# Substitutions in an antibody Fv modelled against a Hyphomicrobium DnaJ domain-containing protein

The starting design was an antibody Fv that sat across a helical face and an adjoining loop of a DnaJ domain-containing protein from Hyphomicrobium. All structures and all verdicts on binding came from computation, not measurement.

Target: MQDLTALRVAIDILQVPSRMHATRSKPLPDGVGLLLSVAAGDEQVTANASRTTARSPEFLLEAAQFFVEQILLSPTSDSYRILGADRTATAIELRRNMALLLKILHPDHYQNVQRSIFAGRVTEAWNNLKTLERRNTYDAGRDTHAEEEHSRVPANRAAQWPPAIARHSQSSSRPIRRRRPLRRALLDFLAHFRA

Starting design: VH: EVQLVQSGAEVKKPGESLKISCKGSGYPFKFYAIGWVRQMPGKGLEWMGIIDPRYSDTRYSPSFQGQVTISADKSISTAYLQWSSLKASDTAMYYCARLIGPFSPSYFNIWGQGTMVTVSS VL: DIQMTQSPSTLSASVGDRVTITCRASQSISNNLAWYQQRPGKAPKLLIYKVSTLYSGVPSRFSGSGSGTEFTLTISSLQPDDFATYYCQHFDSSSGLWTFGQGTKVEIK

Structure prediction before any mutation:
């Protein structure tokens, strides 16, 4: 039996977008691997899900891609969450999810400044987790940030727009990153993204 | 349920300004790009440009760069196409259309009903 | 820039006929190709995407095929509702441009 839980959450937030905020603050639902296959356009997986949900293949693709953008690629997502996973994921699962995400974000589908920024975030997340040594370093830093986060007084709802956790936890703690900035227009779009 | 509804037909004189609208409903408007397509009388479809309403990120066909302005107001789920000075050759049907998904496979699956713009003396 | 050229420009056919419309790219392109139908006085609608994938709700008499520079739309048995103009469309990721073919009008013979 295919686990459709994540895909059903995706449908729910597409139809009721106000639920995105709550979804971002919860652990990922089960079945994100299946959701990623749908978002990447896997015909067999999508057809099976279409029969079970009674939703068109195009609607399921839309919902799955919306979940990827709004939940996985949220500004506050850590490297595991960007890769559709959590701390218990195997290296095989992380690599498979990374490959599916890069297929979803492939420039042959849609050329947009945000797409290349998202692709960069996916590759950075993979680089943080791709070896046992890097993953251990990442987990140690995350445990420190989790302790700091646990001790904070929650900000009011009006202040939640600032991506404080994403800024700090996503900061380049890795020693060597050779990221060529995209064209100037792309950097302008990144500035708008941070607003 | 998901639909794009465009503003009504316009009859204008050369030199006048015009702004036509495309309102999306039944979906989270600001997360989907909206394209504009021209169809001159008896002619084919011409892609004019596209906007991502979340970031006001626009791209124009080279044939239309500098000729029109594409904009959006995501707070009212509306995209716009505007001219500062209309020409008789701007007489055409104008469609807005939405991409199939947020990381769309580059296809327009939802189309507005069209806005006829007539520019004549 | 990649150009998309359709042939024929106009096609006369009868109900029940098999109709084939060709879209040729000026250079080899990806499978990022769609077909749209436009009935007189109506907005276009998506028929086929990714060369051969039927959009949901489109009748199975429509099919698409092709690769490289040549793509076809086939209507296996023409129906009264199929008298319309058909457009191919490509998105070129290197230029960031959408390009439509000039259209093929299918008329009653």
């Amino acid at each position: 039996m295919q686990d459709l839980t994540a895909l059903r959450v995706a449908i729910d937030i597409l139809q009721v977008p106000s639920r995105m905020h709550a979804t971002r603050s919860k652990p990922l639902p089960d079945g994100v691997g299946l959701l990623l296959s749908v978002a990447a356009g896997d015909e067999q997986v999508t057809a099976n899900a279409s029969r079970t949900t009674a939703r068109s293949p195009e609607f399921l693709l839309e919902a799955a891609q919306f979940f990827v953008e709004q939940i996985l690629l949220s500004p506050t997502s850590d490297s595991y969450r960007i890769l559709g996973a959590d701390r218990t994921a195997t290296a095989i699962e992380l690599r498979r999810n990374m490959a599916l995400l890069l297929k979803i974000l492939h420039p042959d589908h849609y050329q947009n400044v945000q797409r290349s920024i998202f692709a960069g975030r996916v590759t950075e997340a993979w680089n943080n987790l791709k070896t046992l040594e890097r993953r251990n370093t990442y987990d140690a830093g995350r445990d420190t940030h989790a302790e700091e986060e646990h001790s904070r007084v929650p900000a009011n709802r009006a202040a939640q727009w600032p991506p404080a956790i994403a800024r700090h936890s996503q900061s380049s703690s890795r020693p060597i990153r050779r990221r060529r900035p995209l064209r100037r227009a792309l950097l302008d779009f990144l500035a708008h993204f941070r607003a | 349920e998901v639909q794009l509804v465009q503003s009504g037909a316009e009859v204008k004189k050369p030199g006048e300004s015009l702004k036509i609208s495309c309102k999306g409903s039944g979906y989270p408007f600001k997360f989907y790009a909206i394209g504009w397509v021209r169809q001159m009388p008896g002619k084919g479809l011409e892609w004019m440009g596209i906007i991502d309403p979340r970031y006001s990120d626009t791209r124009y066909s080279p044939s239309f760069q500098g000729q029109v302005t594409i904009s959006a107001d995501k707070s009212i789920s509306t995209a716009y196409l505007q001219w500062s000075s209309l020409k008789a050759s701007d007489t055409a049907m104008y469609y807005c259309a939405r991409l199939i998904g947020p990381f769309s496979p580059s296809y327009f699956n939802i189309w507005g009903q069209g806005t006829m713009v007539t520019v004549s003396s | 820039d990649i150009q998309m050229t359709q042939s024929p420009s106009t096609l006369s056919a009868s109900v029940g006929d098999r109709v084939t419309i060709t879209c040729r790219a000026s250079q080899s392109i990806s499978n990022n190709l769609a077909w749209y139908q436009q009935r007189p006085g109506k907005a276009p609608k998506l028929l086929i995407y990714k060369v051969s994938t039927l959009y949901s709700g489109v009748p199975s008499r429509f099919s698409g095929s092709g690769s490289g520079t040549e793509f076809t739309l086939t209507i296996s048995s023409l129906q009264p509702d199929d008298f319309a103009t058909y457009y191919c469309q490509h998105f070129d990721s290197s230029s960031g441009l959408w390009t439509f073919g000039q259209g093929t009008k299918v008329e009653i013979k």

Heavy- and light-chain residues are prefixed H: and L:, target residues have no prefix, and numbering is sequential along each chain.

CDR-H3 lay against the helices, with H:F103 among Q65, V68, E69, I104, L105 and F118. In CDR-H1, H:P28 and H:F31 flanked F66. Target E62 engaged H:Y32 and H:R98, while E58 hydrogen-bonded to L:Y49 and L:S56. On the loop, Y110 was enclosed by H:L99, L:F91 and L:W98. Each design was built from and compared with the incumbent, the best design up to that point.

Design 1. H:D57L with L:F91Q weakened predicted binding. The L:F91 ring had rested against H109 and Y110, which glutamine only grazed, and L:S93 lost its hydrogen bond to D108. Leucine gave up the faint contact of H:D57 with N112 and V113. Reduced aromatic packing probably contributed, although the substitutions were not separated.

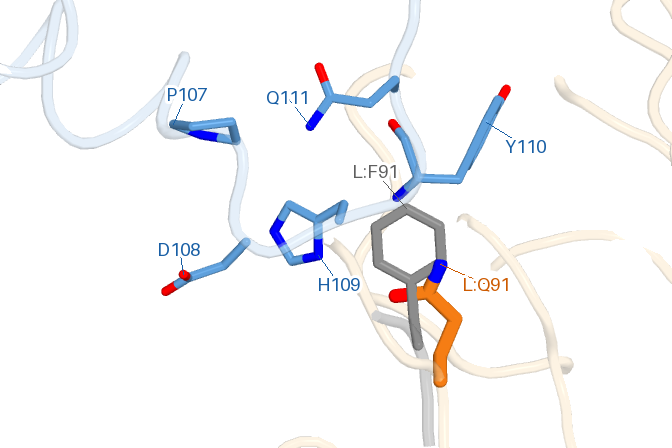
L:F91Q beside the target loop from P107 to Q111, with the old side chain gray, the new one orange and target residues blue. Each close-up shows one of several predicted models, with close polar atoms joined by dashes; the text goes by what most predictions agree on, which may be fewer bonds.

Design 2. H:F103L gave stronger predicted binding and became the incumbent. Leucine kept the ring's contacts in the largely hydrophobic pocket and the backbone hydrogen bond to Q65. It added packing and a backbone hydrogen bond with R115, and H:P102 gained contact with E62. The smaller side chain may have let CDR-H3 settle more closely.

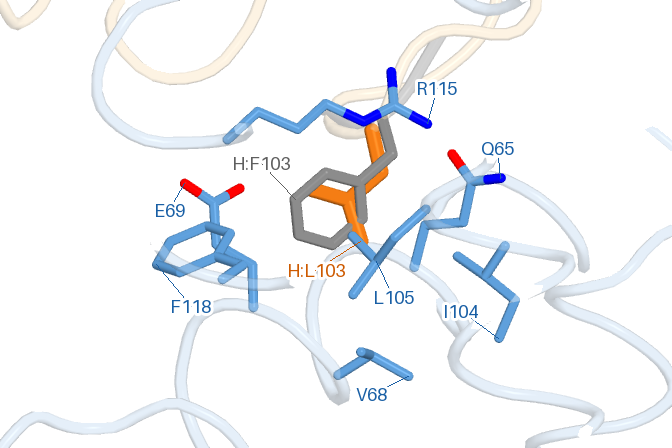
H:F103L among target Q65, V68, E69, I104, L105, R115 and F118.

Design 3. Predicted binding was stronger with H:R54Q and H:I100L, and both were carried forward. In CDR-H2, glutamine gave up the arginine's salt bridge to E69, so that bridge was dispensable here. In CDR-H3, leucine kept the contact with E58 and reached L61, although H:P102 lost contact with E62. The added hydrophobic packing was a plausible but unisolated source of the gain.

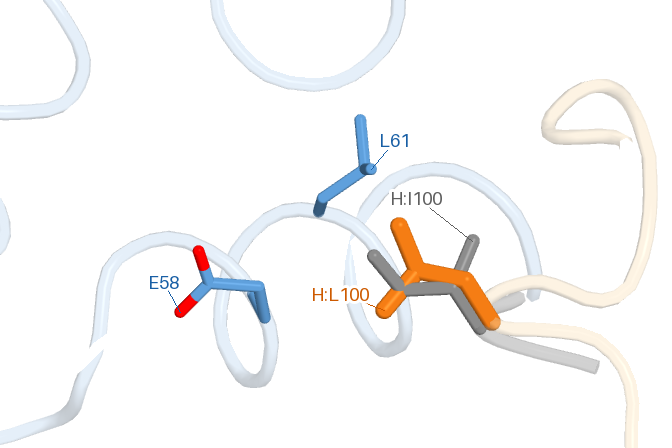
H:I100L next to target E58 and L61.

Design 4. The reversion H:L103F made predicted binding much weaker. Leucine had filled the pocket by V68, I104 and L105, but with phenylalanine the complex could not be modelled reliably. Because the starting design had accommodated this ring, its effect apparently depended on H:Q54, H:L100 or both.

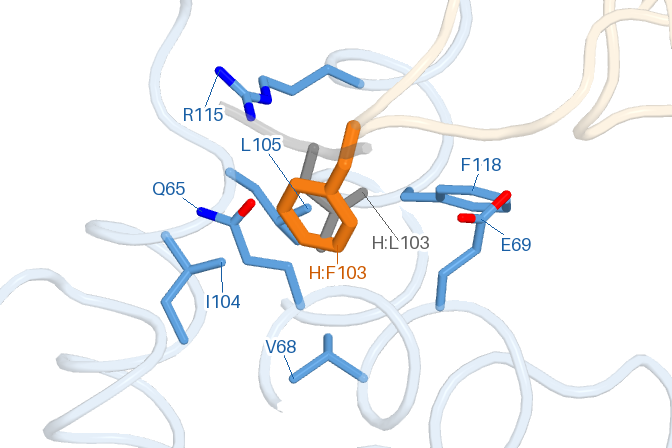
H:L103F with target Q65, V68, E69, I104, L105, R115 and F118.

Design 5. Combining H:F31L and L:F91I led to far weaker predicted binding and an uncertain placement. H:F31 had lain against M20, F66 and Q70, and L:F91 against H109 and Y110. Both replacements were hydrophobic, which suggested that ring size or shape mattered at one or both sites.

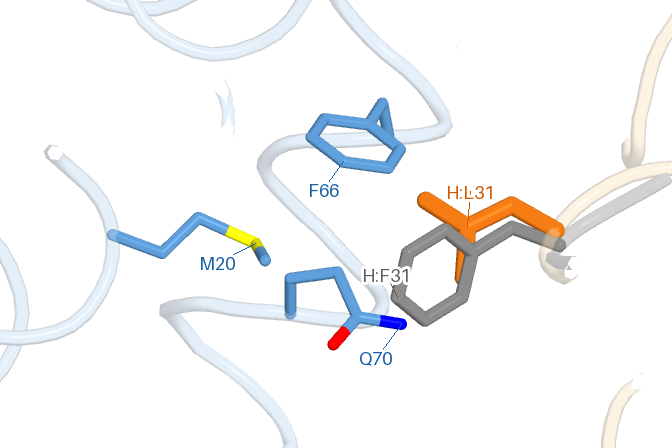
H:F31L, laid onto the earlier pose, near target M20, F66 and Q70.

Design 6. With H:R98N and L:F91K, predicted binding was much weaker, and no dependable binding mode emerged. Asparagine could not reproduce the salt bridge from H:R98 to E62, while lysine put a charge where a ring had met H109 and Y110. Either change could have been responsible.

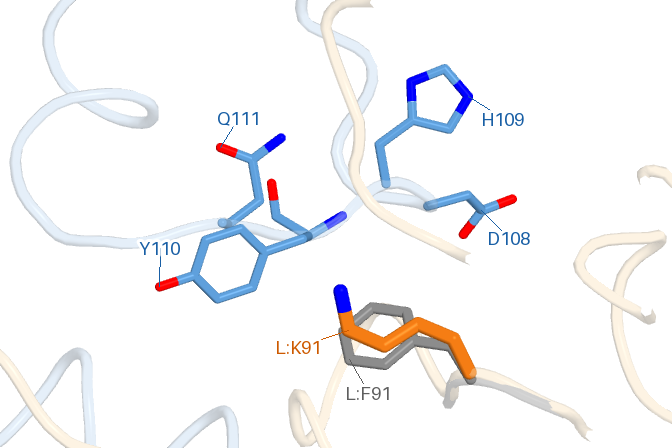
L:F91K, laid onto the earlier pose, beside target D108 to Q111.

Design 7. H:Y32D alone sharply weakened predicted binding. The CDR-H1 tyrosine had both leaned on E62 and hydrogen-bonded to it, whereas the variant had no trustworthy placement. Aspartate presumably removed these interactions and brought a negative charge near the glutamate.

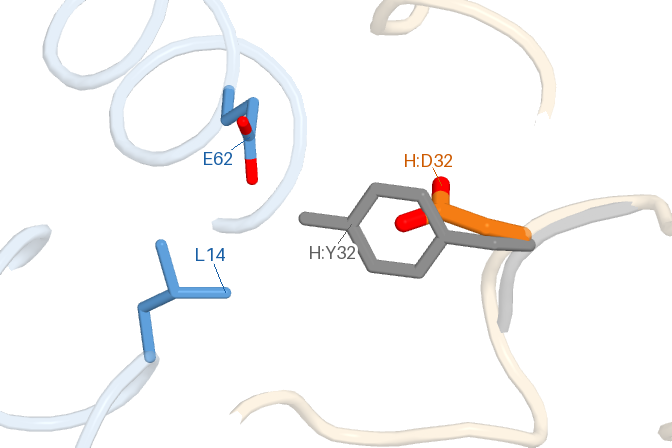
H:Y32D, laid onto the earlier pose, with target L14 and E62.

Design 8. H:Q54D, H:D57W, H:L99Y and H:P105Q together produced far weaker predicted binding, leaving the new contacts undetermined. H:L99 had bordered Y110, and the other positions had been peripheral. Repulsion between H:D54 and E69, crowding by the larger rings or loss of proline's rigidity in CDR-H3 were all possible causes.

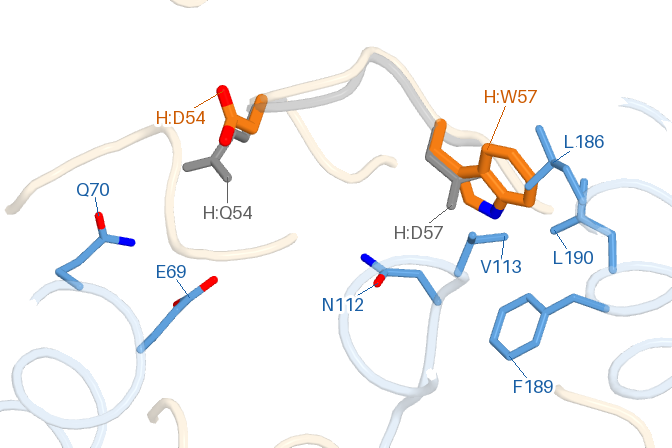
H:D57W and H:Q54D, laid onto the earlier pose, with target E69, Q70, N112, V113, L186, F189 and L190.

Design 9. H:A33P left predicted binding about the same and was not retained. Alanine and proline both contacted Y110, so this CDR-H1 position seemed to accept either compact, nonpolar residue.

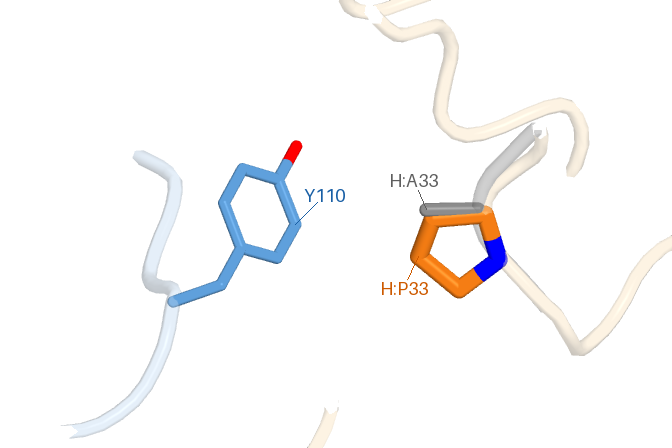
H:A33P beside target Y110.

Design 10. Predicted binding was much weaker after H:Y55N and L:S30A, and the Fv could not be placed with confidence. H:Y55 in CDR-H2 had rested on Q114, while L:S30 had only brushed D108. Loss of the tyrosine's broad surface was the likelier cause, though it was not tested alone.

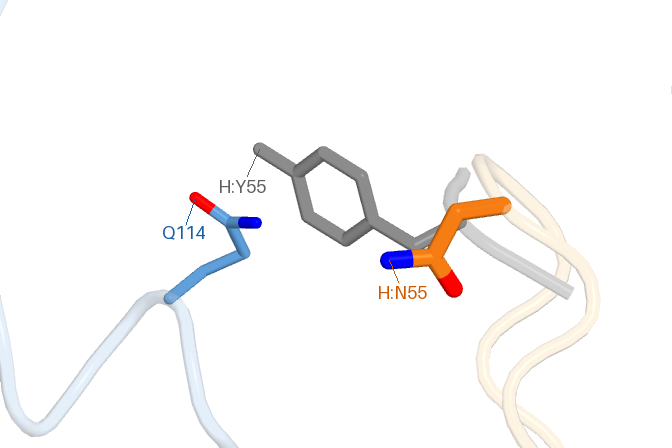
H:Y55N, laid onto the earlier pose, near target Q114.

Design 11. The combination of H:Y32N, H:R98L, H:G101N and L:G96Q greatly weakened predicted binding and gave no reliable complex. It removed both the tyrosine's hydrogen bond and the arginine's salt bridge to E62, a plausible explanation. However, it also replaced H:G101, at the edge of E62 and Q65, and the non-contacting L:G96, which could have altered loop conformations.

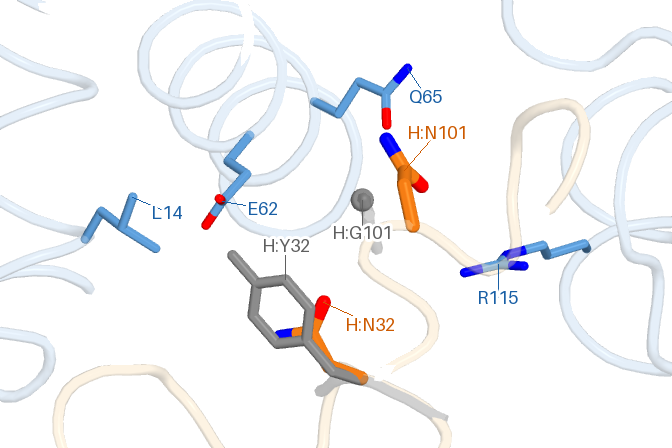
H:G101N and H:Y32N, laid onto the earlier pose, with target L14, E62, Q65 and R115.

Design 12. H:I50Y, H:Y55S, H:L99I and L:F91N yielded far weaker predicted binding. H:I50, H:L99 and L:F91 had all contacted Y110, and none of their replacements did so steadily. H:Y50 instead met Q111 and hydrogen-bonded to its backbone. Serine lost the tyrosine's contact with Q114, H:L103 lost E69, and the bond from L:S93 to D108 disappeared. The new hydrogen bond apparently could not offset these losses.

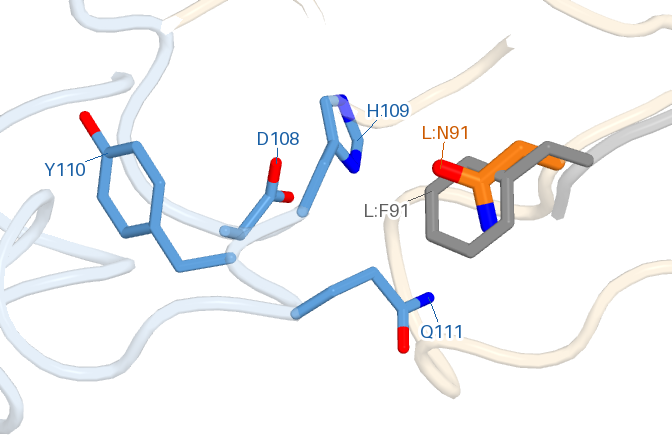
L:F91N beside target D108, H109, Y110 and Q111.

Design 13. H:D52N, H:G101A, H:N109S and L:K50H strengthened predicted binding, and this design became the incumbent. Alanine, a methyl group larger than glycine, fitted against L61 and E62, and H:Y55 gained a hydrogen bond to E69. H:N52 lost the aspartate's hydrogen bond to N112, while H:S109 and L:H50 shed marginal contacts with E62 and G41, respectively. Closer packing by alanine may have helped, but no substitution could be credited individually.

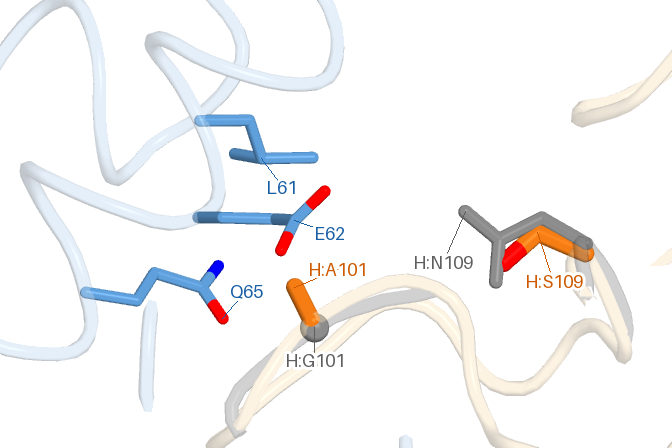
H:G101A and H:N109S with target L61, E62 and Q65.

Design 14. H:R59D with H:P102K made predicted binding much weaker, with no well-defined placement. H:R59 had lain along Y110 and hydrogen-bonded to the Q111 backbone, a role the short, acidic aspartate was unlikely to fill. H:P102 had nestled against E62, Q65 and F66, where a flexible lysine may have fitted poorly despite the nearby acids.

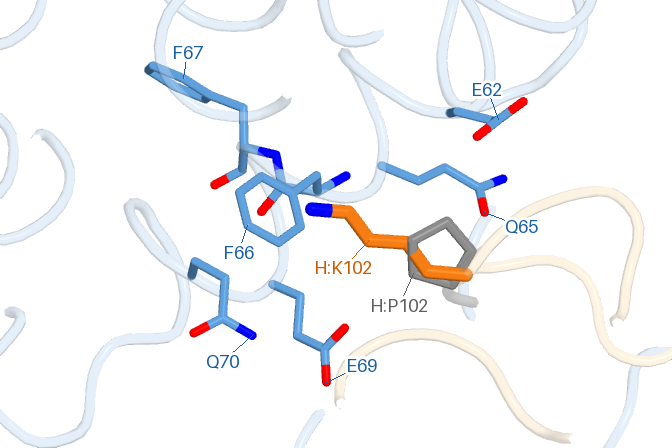
H:P102K, laid onto the earlier pose, with target E62, Q65, F66, F67, E69 and Q70.

Design 15. Predicted binding weakened with L:S56K. The CDR-L2 serine had hydrogen-bonded to E58 through both backbone and side chain. Lysine kept the backbone bond and lay against target S56 and E58, but formed no salt bridge. A short, well-placed hydroxyl thus seemed more useful than an opposite charge.

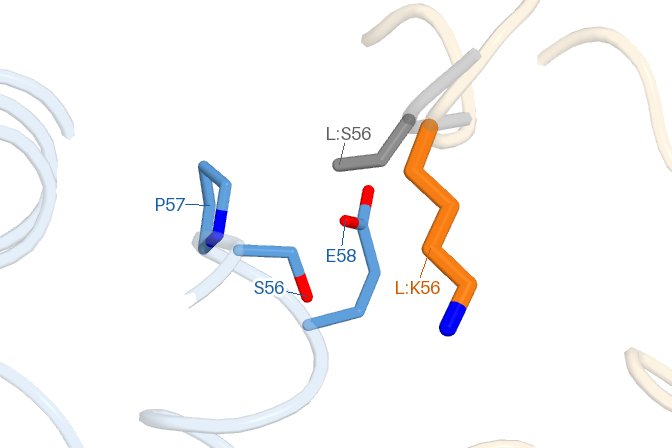
L:S56K next to target S56, P57 and E58.

Design 16. H:P28M and H:L103S resulted in far weaker predicted binding and an unresolved binding mode. Proline had fitted against L14, P17 and F66, and leucine had occupied the pocket by V68, I104, L105 and F118. Serine probably left that pocket underfilled, although methionine may also have disturbed CDR-H1.

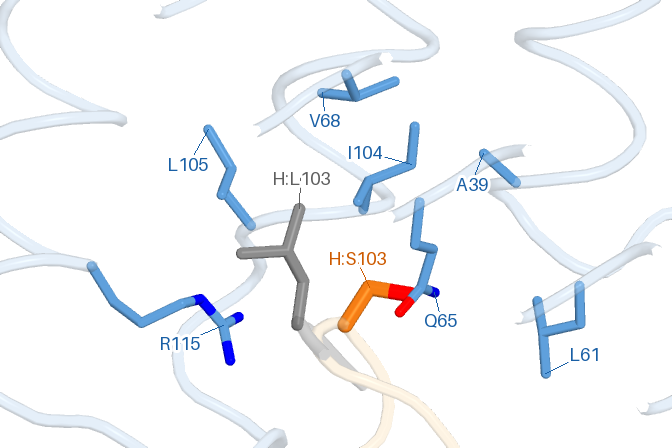
H:L103S, laid onto the earlier pose, with target A39, L61, Q65, V68, I104, L105 and R115.

Design 13 was the best overall, with a confidently modelled interface and much stronger predicted binding than the starting design. It carried H:D52N, H:R54Q, H:I100L, H:G101A, H:F103L, H:N109S and L:K50H.

Final design: VH: EVQLVQSGAEVKKPGESLKISCKGSGYPFKFYAIGWVRQMPGKGLEWMGIINPQYSDTRYSPSFQGQVTISADKSISTAYLQWSSLKASDTAMYYCARLLAPLSPSYFSIWGQGTMVTVSS VL: DIQMTQSPSTLSASVGDRVTITCRASQSISNNLAWYQQRPGKAPKLLIYHVSTLYSGVPSRFSGSGSGTEFTLTISSLQPDDFATYYCQHFDSSSGLWTFGQGTKVEIK

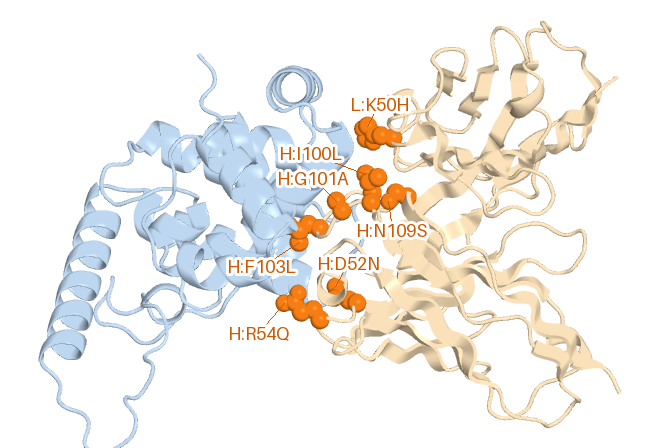
The whole final complex, with the target pale blue, the binder pale orange and side chains that differ from the start shown as orange spheres.

For this target, the predictions favored close aliphatic packing from CDR-H3 onto the helices. The clearest preference was for H:L103, rather than phenylalanine, in the pocket by V68, I104, L105 and F118. H:L100 and H:A101 near L61 arrived in successful combinations, while H:P28, H:F31 and H:P102 covered F66.

The acidic residues favored precisely placed partners: H:Y32 and H:R98 for E62, and L:Y49 and the small hydroxyl of L:S56 for E58. The salt bridge to E69 was expendable. On the loop, the favored designs kept Y110 surrounded by the aliphatic H:I50 and H:L99 and the aromatic L:F91 and L:W98, with H:R59 reaching the Q111 backbone and H:Y55 covering Q114.

The predictions argued against an acid beside E62 and against lysine at L:S56. They also disfavored replacing the rings of H:F31, H:Y55 or L:F91, removing the arginines H:R59 or H:R98, or putting a small polar residue in the hydrophobic pocket, although that evidence came only from combined substitutions.